The surface this binder covers is a short stretch of helix and the loops beside it, where exposed hydrophobic side chains sit among polar and charged ones. It belongs to an Enterococcus MazF-family toxin, part of a toxin-antitoxin system, and our binder is a nanobody. Every structure and binding outcome we discuss is computed; none is measured.

The target sequence: MDKPKEFPKQGDIITINFNPSAGREIQKRRPALVVSTDNYNLVTGLVAVCPITSTKKEHFIPLNENHQIKGYVNALQVKTLDYKARHWKKIEKATLSELGQVAQTINMIFSFDTLLGE

The starting nanobody: QVQLVESGGGLVQAGGSLRLSCAVSGRNLSSALMGWFRQAPGKEREFVATILWKPDDTLYADSVKGRFTISRDTAKNMVFLQMNSLKIEDTALYYCAVLLEFSLLGMMQAGFYDYWGQGTQVTVSS

Here is the predicted structure of the unmutated complex.
Amino acid sequence: MDKPKEFPKQGDIITINFNPSAGREIQKRRPALVVSTDNYNLVTGLVAVCPITSTKKEHFIPLNENHQIKGYVNALQVKTLDYKARHWKKIEKATLSELGQVAQTINMIFSFDTLLGE
Amino acid sequence: QVQLVESGGGLVQAGGSLRLSCAVSGRNLSSALMGWFRQAPGKEREFVATILWKPDDTLYADSVKGRFTISRDTAKNMVFLQMNSLKIEDTALYYCAVLLEFSLLGMMQAGFYDYWGQGTQVTVSS
């Protein structure tokens, strides 16, 4: 499999097609924050993302008002998607402050610090 | 190889201010995070603040947010930590560090940073 020349980078805010979806999964073409590493994205052709939504909820991370994309990062719903098949497009990059909050929420979900003997 | 040299530490009264400097030499830092960490006696190194070399974007530990400001001067290869409203619990050995490649998981984690200075002592008295 040829490696793509253009791929989503960790920290990018992108738009991507979430369909097909099921149950509580995000549907349609939506903005999302890329949380998987550049090497994972390049090598696998997959991307792990957190959807961006207009709905405010506990643990969702508000995007800075200066962003083109408005809303809240749902870091409770990490999804792995095939970006080559899903018509992705980079819009902008998240700030370090937003990424710090997302990282803290993802760490809470997986509890890596506890598992690794903090 | 990257070398980091901190300066500006010292003794200061609670409520006072200090400005730490970190001289950076070596290689191109265009994708790097520059961080400040601190270590109090008997404790692990604690994240304080980090800044992207380019573009200028910052992240702070909750315990210092609003009191400390990280900045950098790319022309002089310098990183700074302006510390205001200092508290006794800010007493520590302060380290400058470089993470050569951005990492979401690593940006607040000492174990991910590649190069370290030798540290500068900050002592806050009552």

We number sequentially along each chain, not by an antibody scheme. At the outset, the nanobody's CDR2 loop lies against target Thr95 and Leu96, while CDR3 reaches from Gln10 and Val35 across the helix to Ala103. Every swap is in the nanobody, and each candidate is built from and compared with the current lead, initially the starting design.

## Candidate 1: positions 52 and 54

With p.Leu52Arg + p.Lys54Ser, predicted binding is essentially unchanged. Like the leucine, Arg52 rests against target Leu96. It adds a hydrogen bond to the Ala94 backbone but brings positive charge near Lys93, and these effects may cancel. Position 54 has no lasting contact either way.

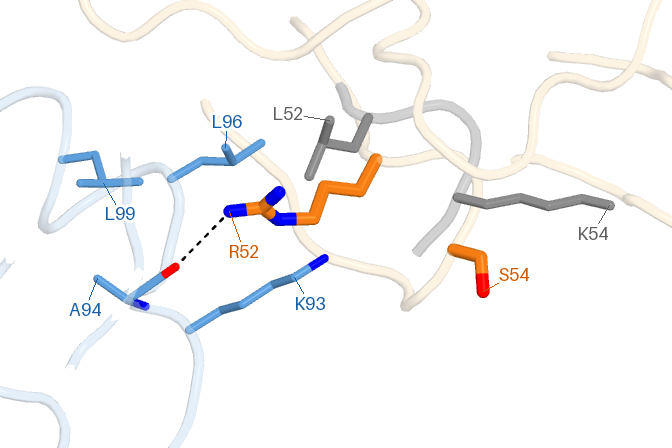
The p.Leu52Arg + p.Lys54Ser swaps near Lys93, Ala94 and Leu96, with old side chains gray, new ones orange and target residues blue. These views use one predicted model apiece and draw its polar contacts as dashes; the discussion ignores those that don't recur across predictions.

## Candidate 2: position 57

Predicted affinity falls sharply with p.Asp57Ser. The aspartate lies against target Thr95 and Leu96 and hydrogen-bonds to the Leu96 backbone. The serine variant cannot be placed reliably, so we can only infer that a shorter, neutral side chain replaces that anchor poorly.

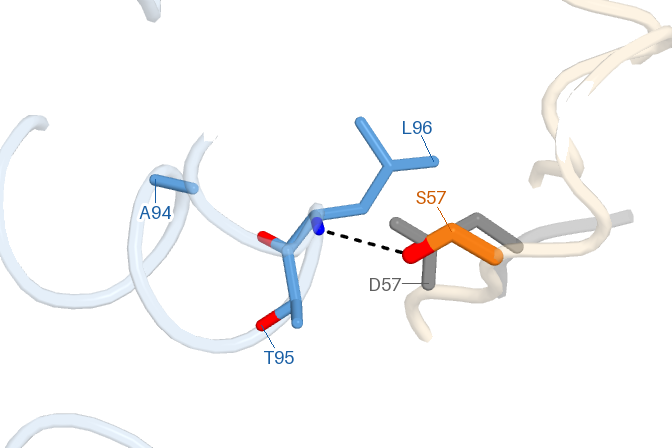
The p.Asp57Ser swap beside target Ala94, Thr95 and Leu96.

## Candidate 3: positions 102 and 104

The pair p.Phe102Gln + p.Leu104Ile scores far below the current lead. In CDR3, Phe102 covers target Gln10, Leu96 and Leu99, while Leu104 meets Gln10, Val35, Leu99 and Ala103. No dependable complex emerges, and either the added polarity or the altered branching could be responsible.

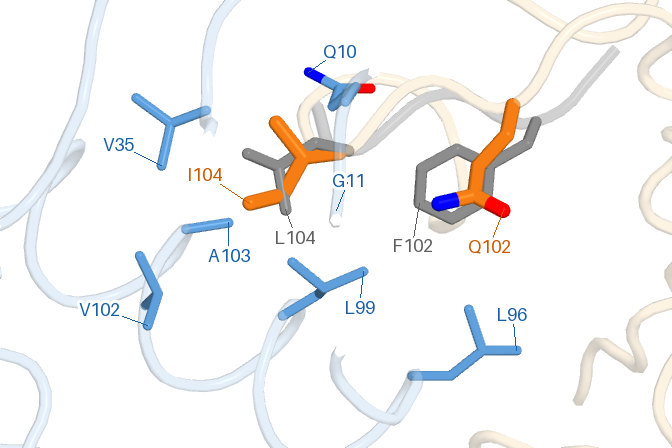
The p.Phe102Gln + p.Leu104Ile swaps among target Gln10, Val35, Leu96 and Leu99.

## Candidate 4: positions 33 and 57

For p.Leu33Tyr + p.Asp57Asn, predicted binding is greatly reduced. Leu33, in CDR1, only grazes target Leu96. Asparagine keeps the aspartate's size without its charge, which may matter, but an uncertain binding mode and the accompanying tyrosine leave that open.

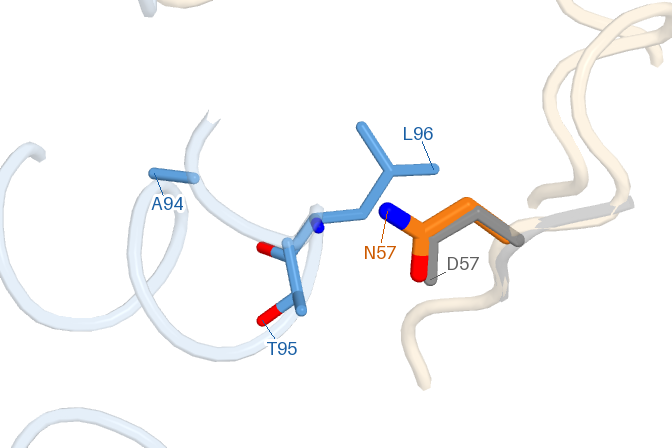
The p.Asp57Asn swap, overlaid on the earlier pose, beside target Thr95 and Leu96.

## Candidate 5: position 104

When we make p.Leu104Phe, predicted affinity falls. Phenylalanine keeps the leucine's contacts, including its backbone hydrogen bond to target Gln10, and also reaches Val102 and Ile106. The contacts do not explain the loss, though the rigid ring may fit awkwardly.

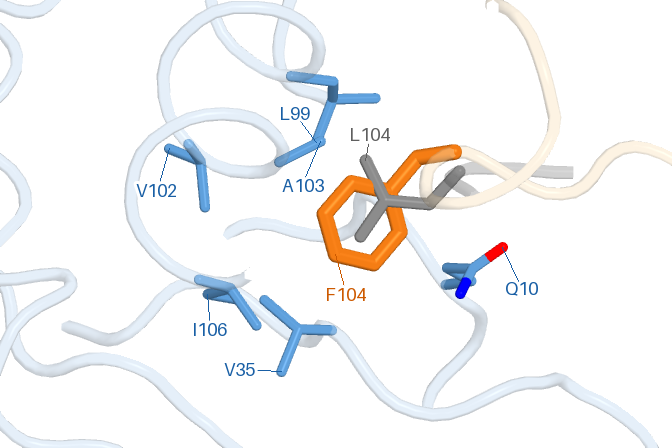
The p.Leu104Phe swap among target Gln10, Val35, Leu99, Val102, Ala103 and Ile106.

## Candidate 6: positions 33 and 57

Predicted binding is much reduced by p.Leu33Glu + p.Asp57Lys. One swap puts charge near hydrophobic target Leu96; the other reverses the charge facing its backbone. Both look unfavorable, but we have no trustworthy structure and cannot separate them.

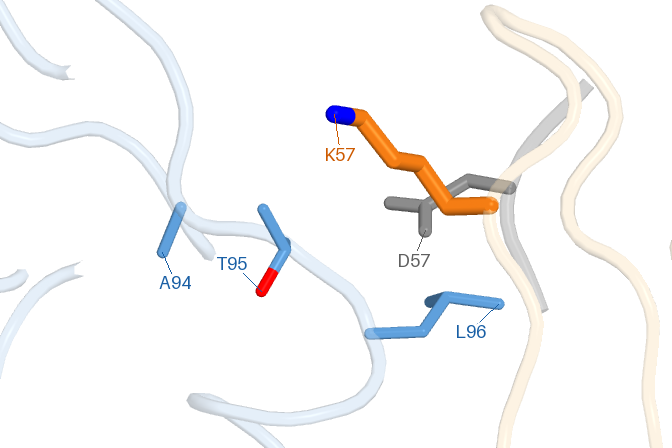
The p.Asp57Lys swap, overlaid on the earlier pose, beside target Thr95 and Leu96.

## Candidate 7: position 102

On its own, p.Phe102Leu scores below the current lead. Leucine only brushes target Gln10 and Leu96 and no longer reaches Leu99. It seems to give up the ring's coverage with nothing to compensate.

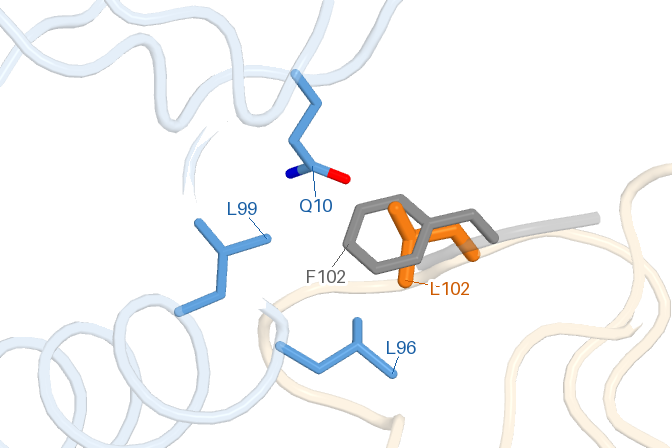
The p.Phe102Leu swap near target Gln10, Leu96 and Leu99.

## Candidate 8: positions 58, 59 and 104

With p.Thr58His + p.Leu59Ile + p.Leu104Thr, predicted affinity falls steeply. Thr58 skims target Leu96 and Ser97, and Leu59 leans on Leu96. A small, polar threonine would cover Leu104's hydrophobic site poorly, but the variant's placement is unresolved and any of these swaps could contribute.

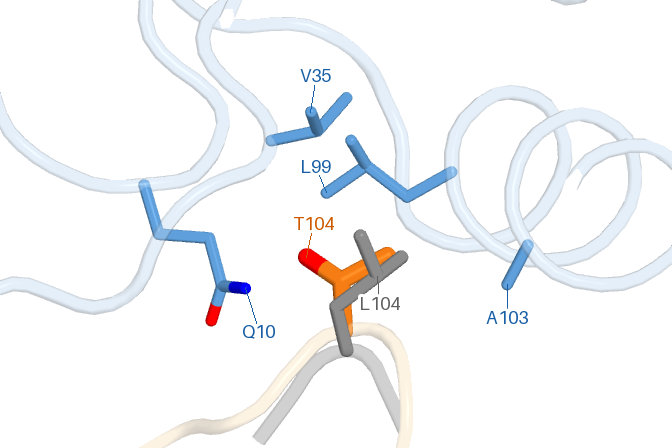
The p.Leu104Thr swap among target Gln10, Val35, Leu99 and Ala103.

## Candidate 9: position 107

The swap p.Met107Lys leaves predicted binding greatly reduced. Methionine sits against target Leu99. Lysine is similarly long and flexible, but burying its charge there would be costly, which may be why no convincing complex forms in the model.

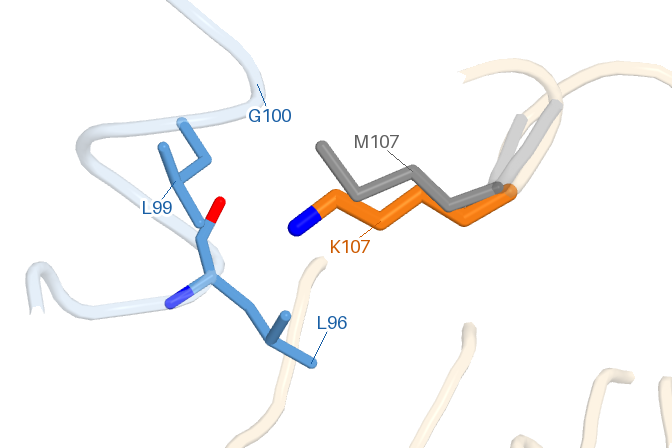
The p.Met107Lys swap, overlaid on the earlier pose, near target Leu96, Leu99 and Gly100.

## Candidate 10: positions 101, 103 and 109

Predicted affinity rises with p.Glu101Arg + p.Ser103Asn + p.Gln109Arg. Gln109 has no steady partner, whereas Arg109 forms a salt bridge with target Asp113. Asn103 lightly meets Thr37 as well as Gln10, and position 101 remains out of steady contact. The bridge is a plausible contributor, though not isolated here. All three swaps enter the current lead.

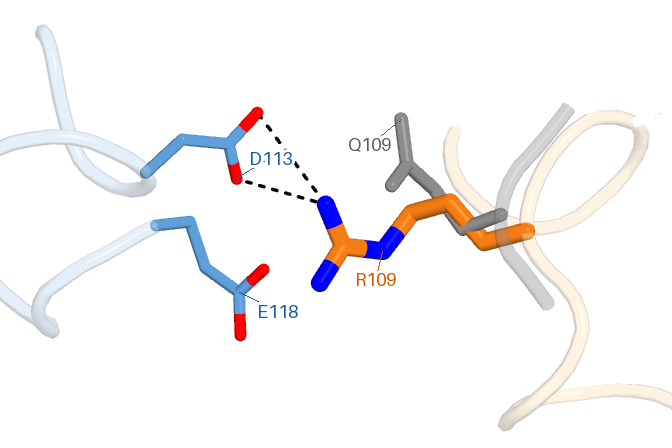
The p.Gln109Arg swap near target Asp113 and Glu118.

## Candidate 11: positions 59 and 105

Next, p.Leu59Ile + p.Leu105Thr scores far below the current lead. The original leucines cover target Leu96 and Ala103, respectively. Branching closer to the backbone, or threonine's polarity, may spoil those contacts, but the predicted structure is too uncertain to say.

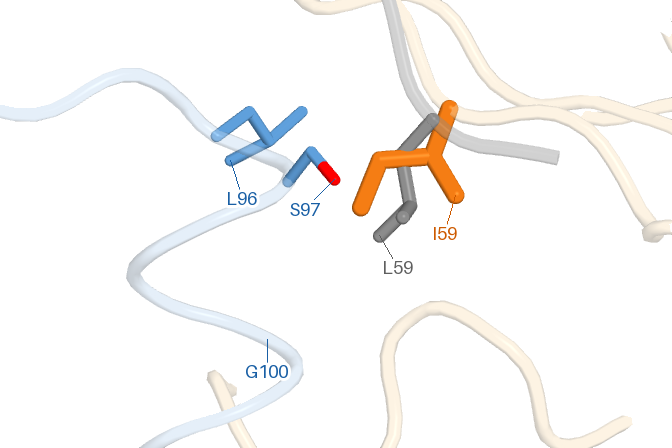
The p.Leu59Ile swap near target Leu96, Ser97 and Gly100.

## Candidate 12: positions 102, 104 and 109

For p.Phe102Trp + p.Leu104Ile + p.Arg109Asn, predicted affinity falls a long way. Tryptophan retains only target Leu99, isoleucine loses Val35, and asparagine gives up the Asp113 salt bridge. Nanobody Leu105 also leaves Ala103. The losses run across CDR3, so we cannot blame one swap.

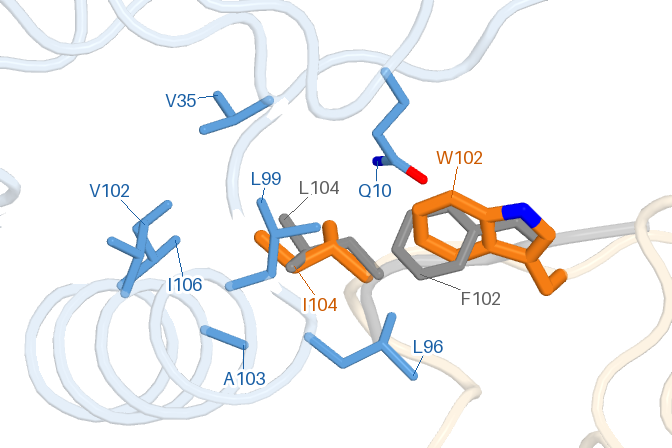
The p.Phe102Trp + p.Leu104Ile swaps among target Gln10, Val35, Leu99 and Ala103.

## Candidate 13: position 52

Predicted binding is about the same with p.Leu52Met. Methionine takes over the contact with target Leu96, apparently an even exchange of hydrophobic side chains. The current lead keeps leucine.

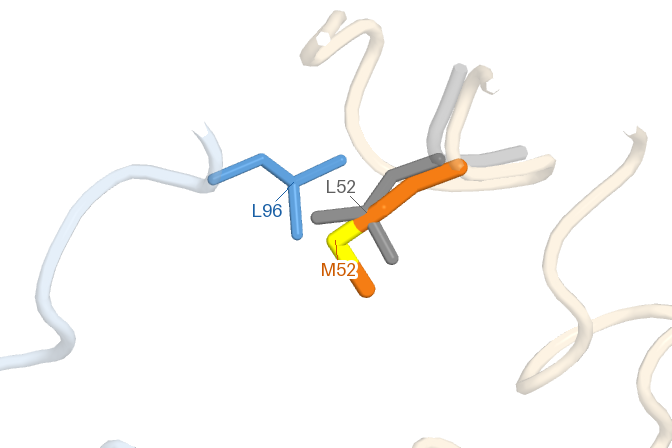
The p.Leu52Met swap beside target Leu96.

## Candidate 14: position 109

The swap p.Arg109Lys scores roughly level with the current lead. Lysine lies less closely against target Asp113 but preserves the salt bridge, suggesting that either positive side chain serves. Arginine stays.

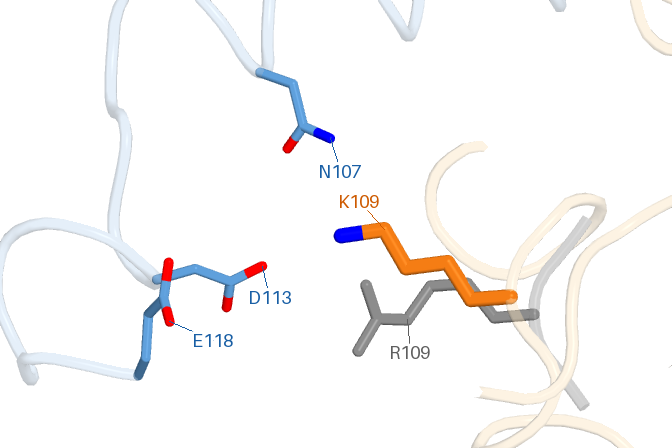
The p.Arg109Lys swap near target Asn107, Asp113 and Glu118.

## Candidate 15: positions 102 and 103

With p.Phe102Leu + p.Asn103Gly, predicted binding is sharply reduced. Leu102 again only grazes target Gln10 and Leu96, and glycine loses the light contact with Thr37. Nanobody Met108 gains Gln104, but Leu105 loses Ala103. Glycine's flexibility may loosen a loop already short of the ring's support.

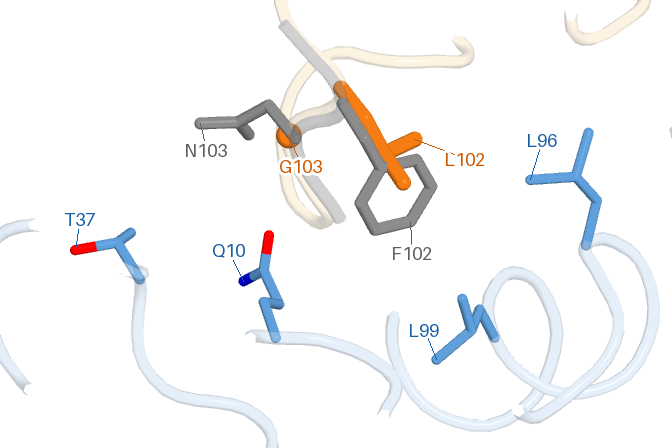
The p.Phe102Leu + p.Asn103Gly swaps near target Gln10, Thr37, Leu96 and Leu99.

## Candidate 16: position 52

With p.Leu52Tyr, predicted affinity rises. The partner is still target Leu96, so no new contact explains the gain. A broad aromatic face may cover it better than leucine, methionine or arginine does. Tyr52 joins the current lead.

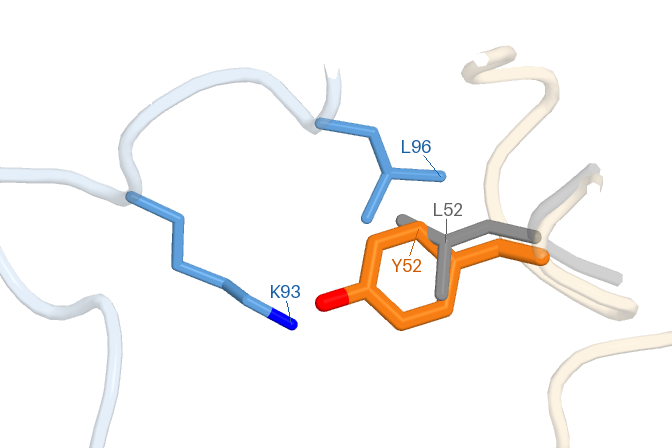
The p.Leu52Tyr swap near target Lys93 and Leu96.

## Candidate 17: positions 55 and 102

Predicted binding is improved by p.Pro55Glu + p.Phe102Ser. Pro55 has no steady contact, but Glu55 forms a salt bridge with target Lys93. Ser102 gives up the ring's contacts and just skims Thr37.

The surrounding interface shifts too. Nanobody Asn103 now hydrogen-bonds to Gln10 and settles against Thr37, Leu59 moves from Leu96 to Ser97, and Leu104 lets go of Val35 and Ala103. The new polar contacts may outweigh the lost packing, but neither swap is tested alone. Both are kept.

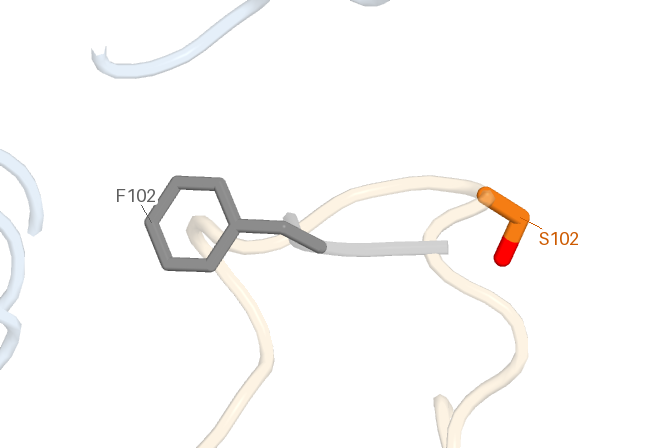
The p.Phe102Ser swap, with the old binder overlaid on the new pose and no target residue near enough to draw.

## What this target wants

Candidate 17 is our best design overall, with a confidently modelled interface and predicted binding far above the start. It carries p.Leu52Tyr + p.Pro55Glu + p.Glu101Arg + p.Phe102Ser + p.Ser103Asn + p.Gln109Arg.

Its sequence: QVQLVESGGGLVQAGGSLRLSCAVSGRNLSSALMGWFRQAPGKEREFVATIYWKEDDTLYADSVKGRFTISRDTAKNMVFLQMNSLKIEDTALYYCAVLLRSNLLGMMRAGFYDYWGQGTQVTVSS

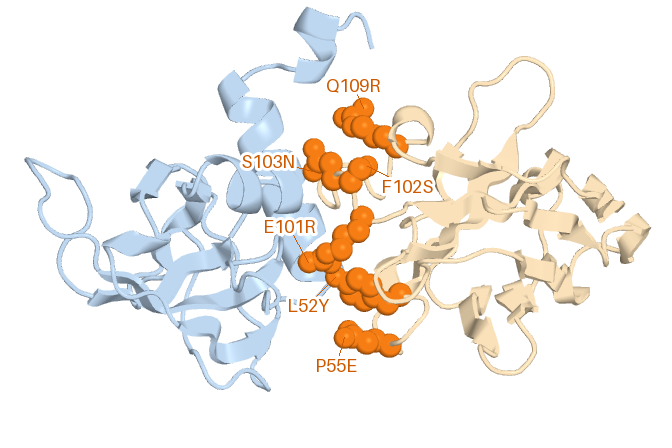
The final complex, with the target pale blue, the binder pale orange and side chains that differ from the start as orange spheres.

The predictions favor hydrophobic cover over target Leu96 and Leu99, supplied by nanobody Leu33, Tyr52, Leu104 and Met107, with Leu59, Leu105 and Met108 along the same helix. Tyrosine does best of the residues tried at 52, and leucine at 104. They also favor keeping Asp57, hydrogen-bonded to the Leu96 backbone.

Around that center, the favored design matches the target's charges: Glu55 faces Lys93, Arg109 faces Asp113, where lysine also serves, and Arg101 now bridges to Asp38. Target Gln10 takes hydrogen bonds from Arg101, Asn103 and the Leu104 backbone. These charged and polar additions arrive in groups, so their individual worth is uncertain.

The predictions argue against replacing Asp57, putting lysine at 107 or enlarging Leu104 to phenylalanine. Position 102 depends on context: leucine alone lowers predicted affinity, while serine appears in the best design, alongside Glu55 and a rearranged interface.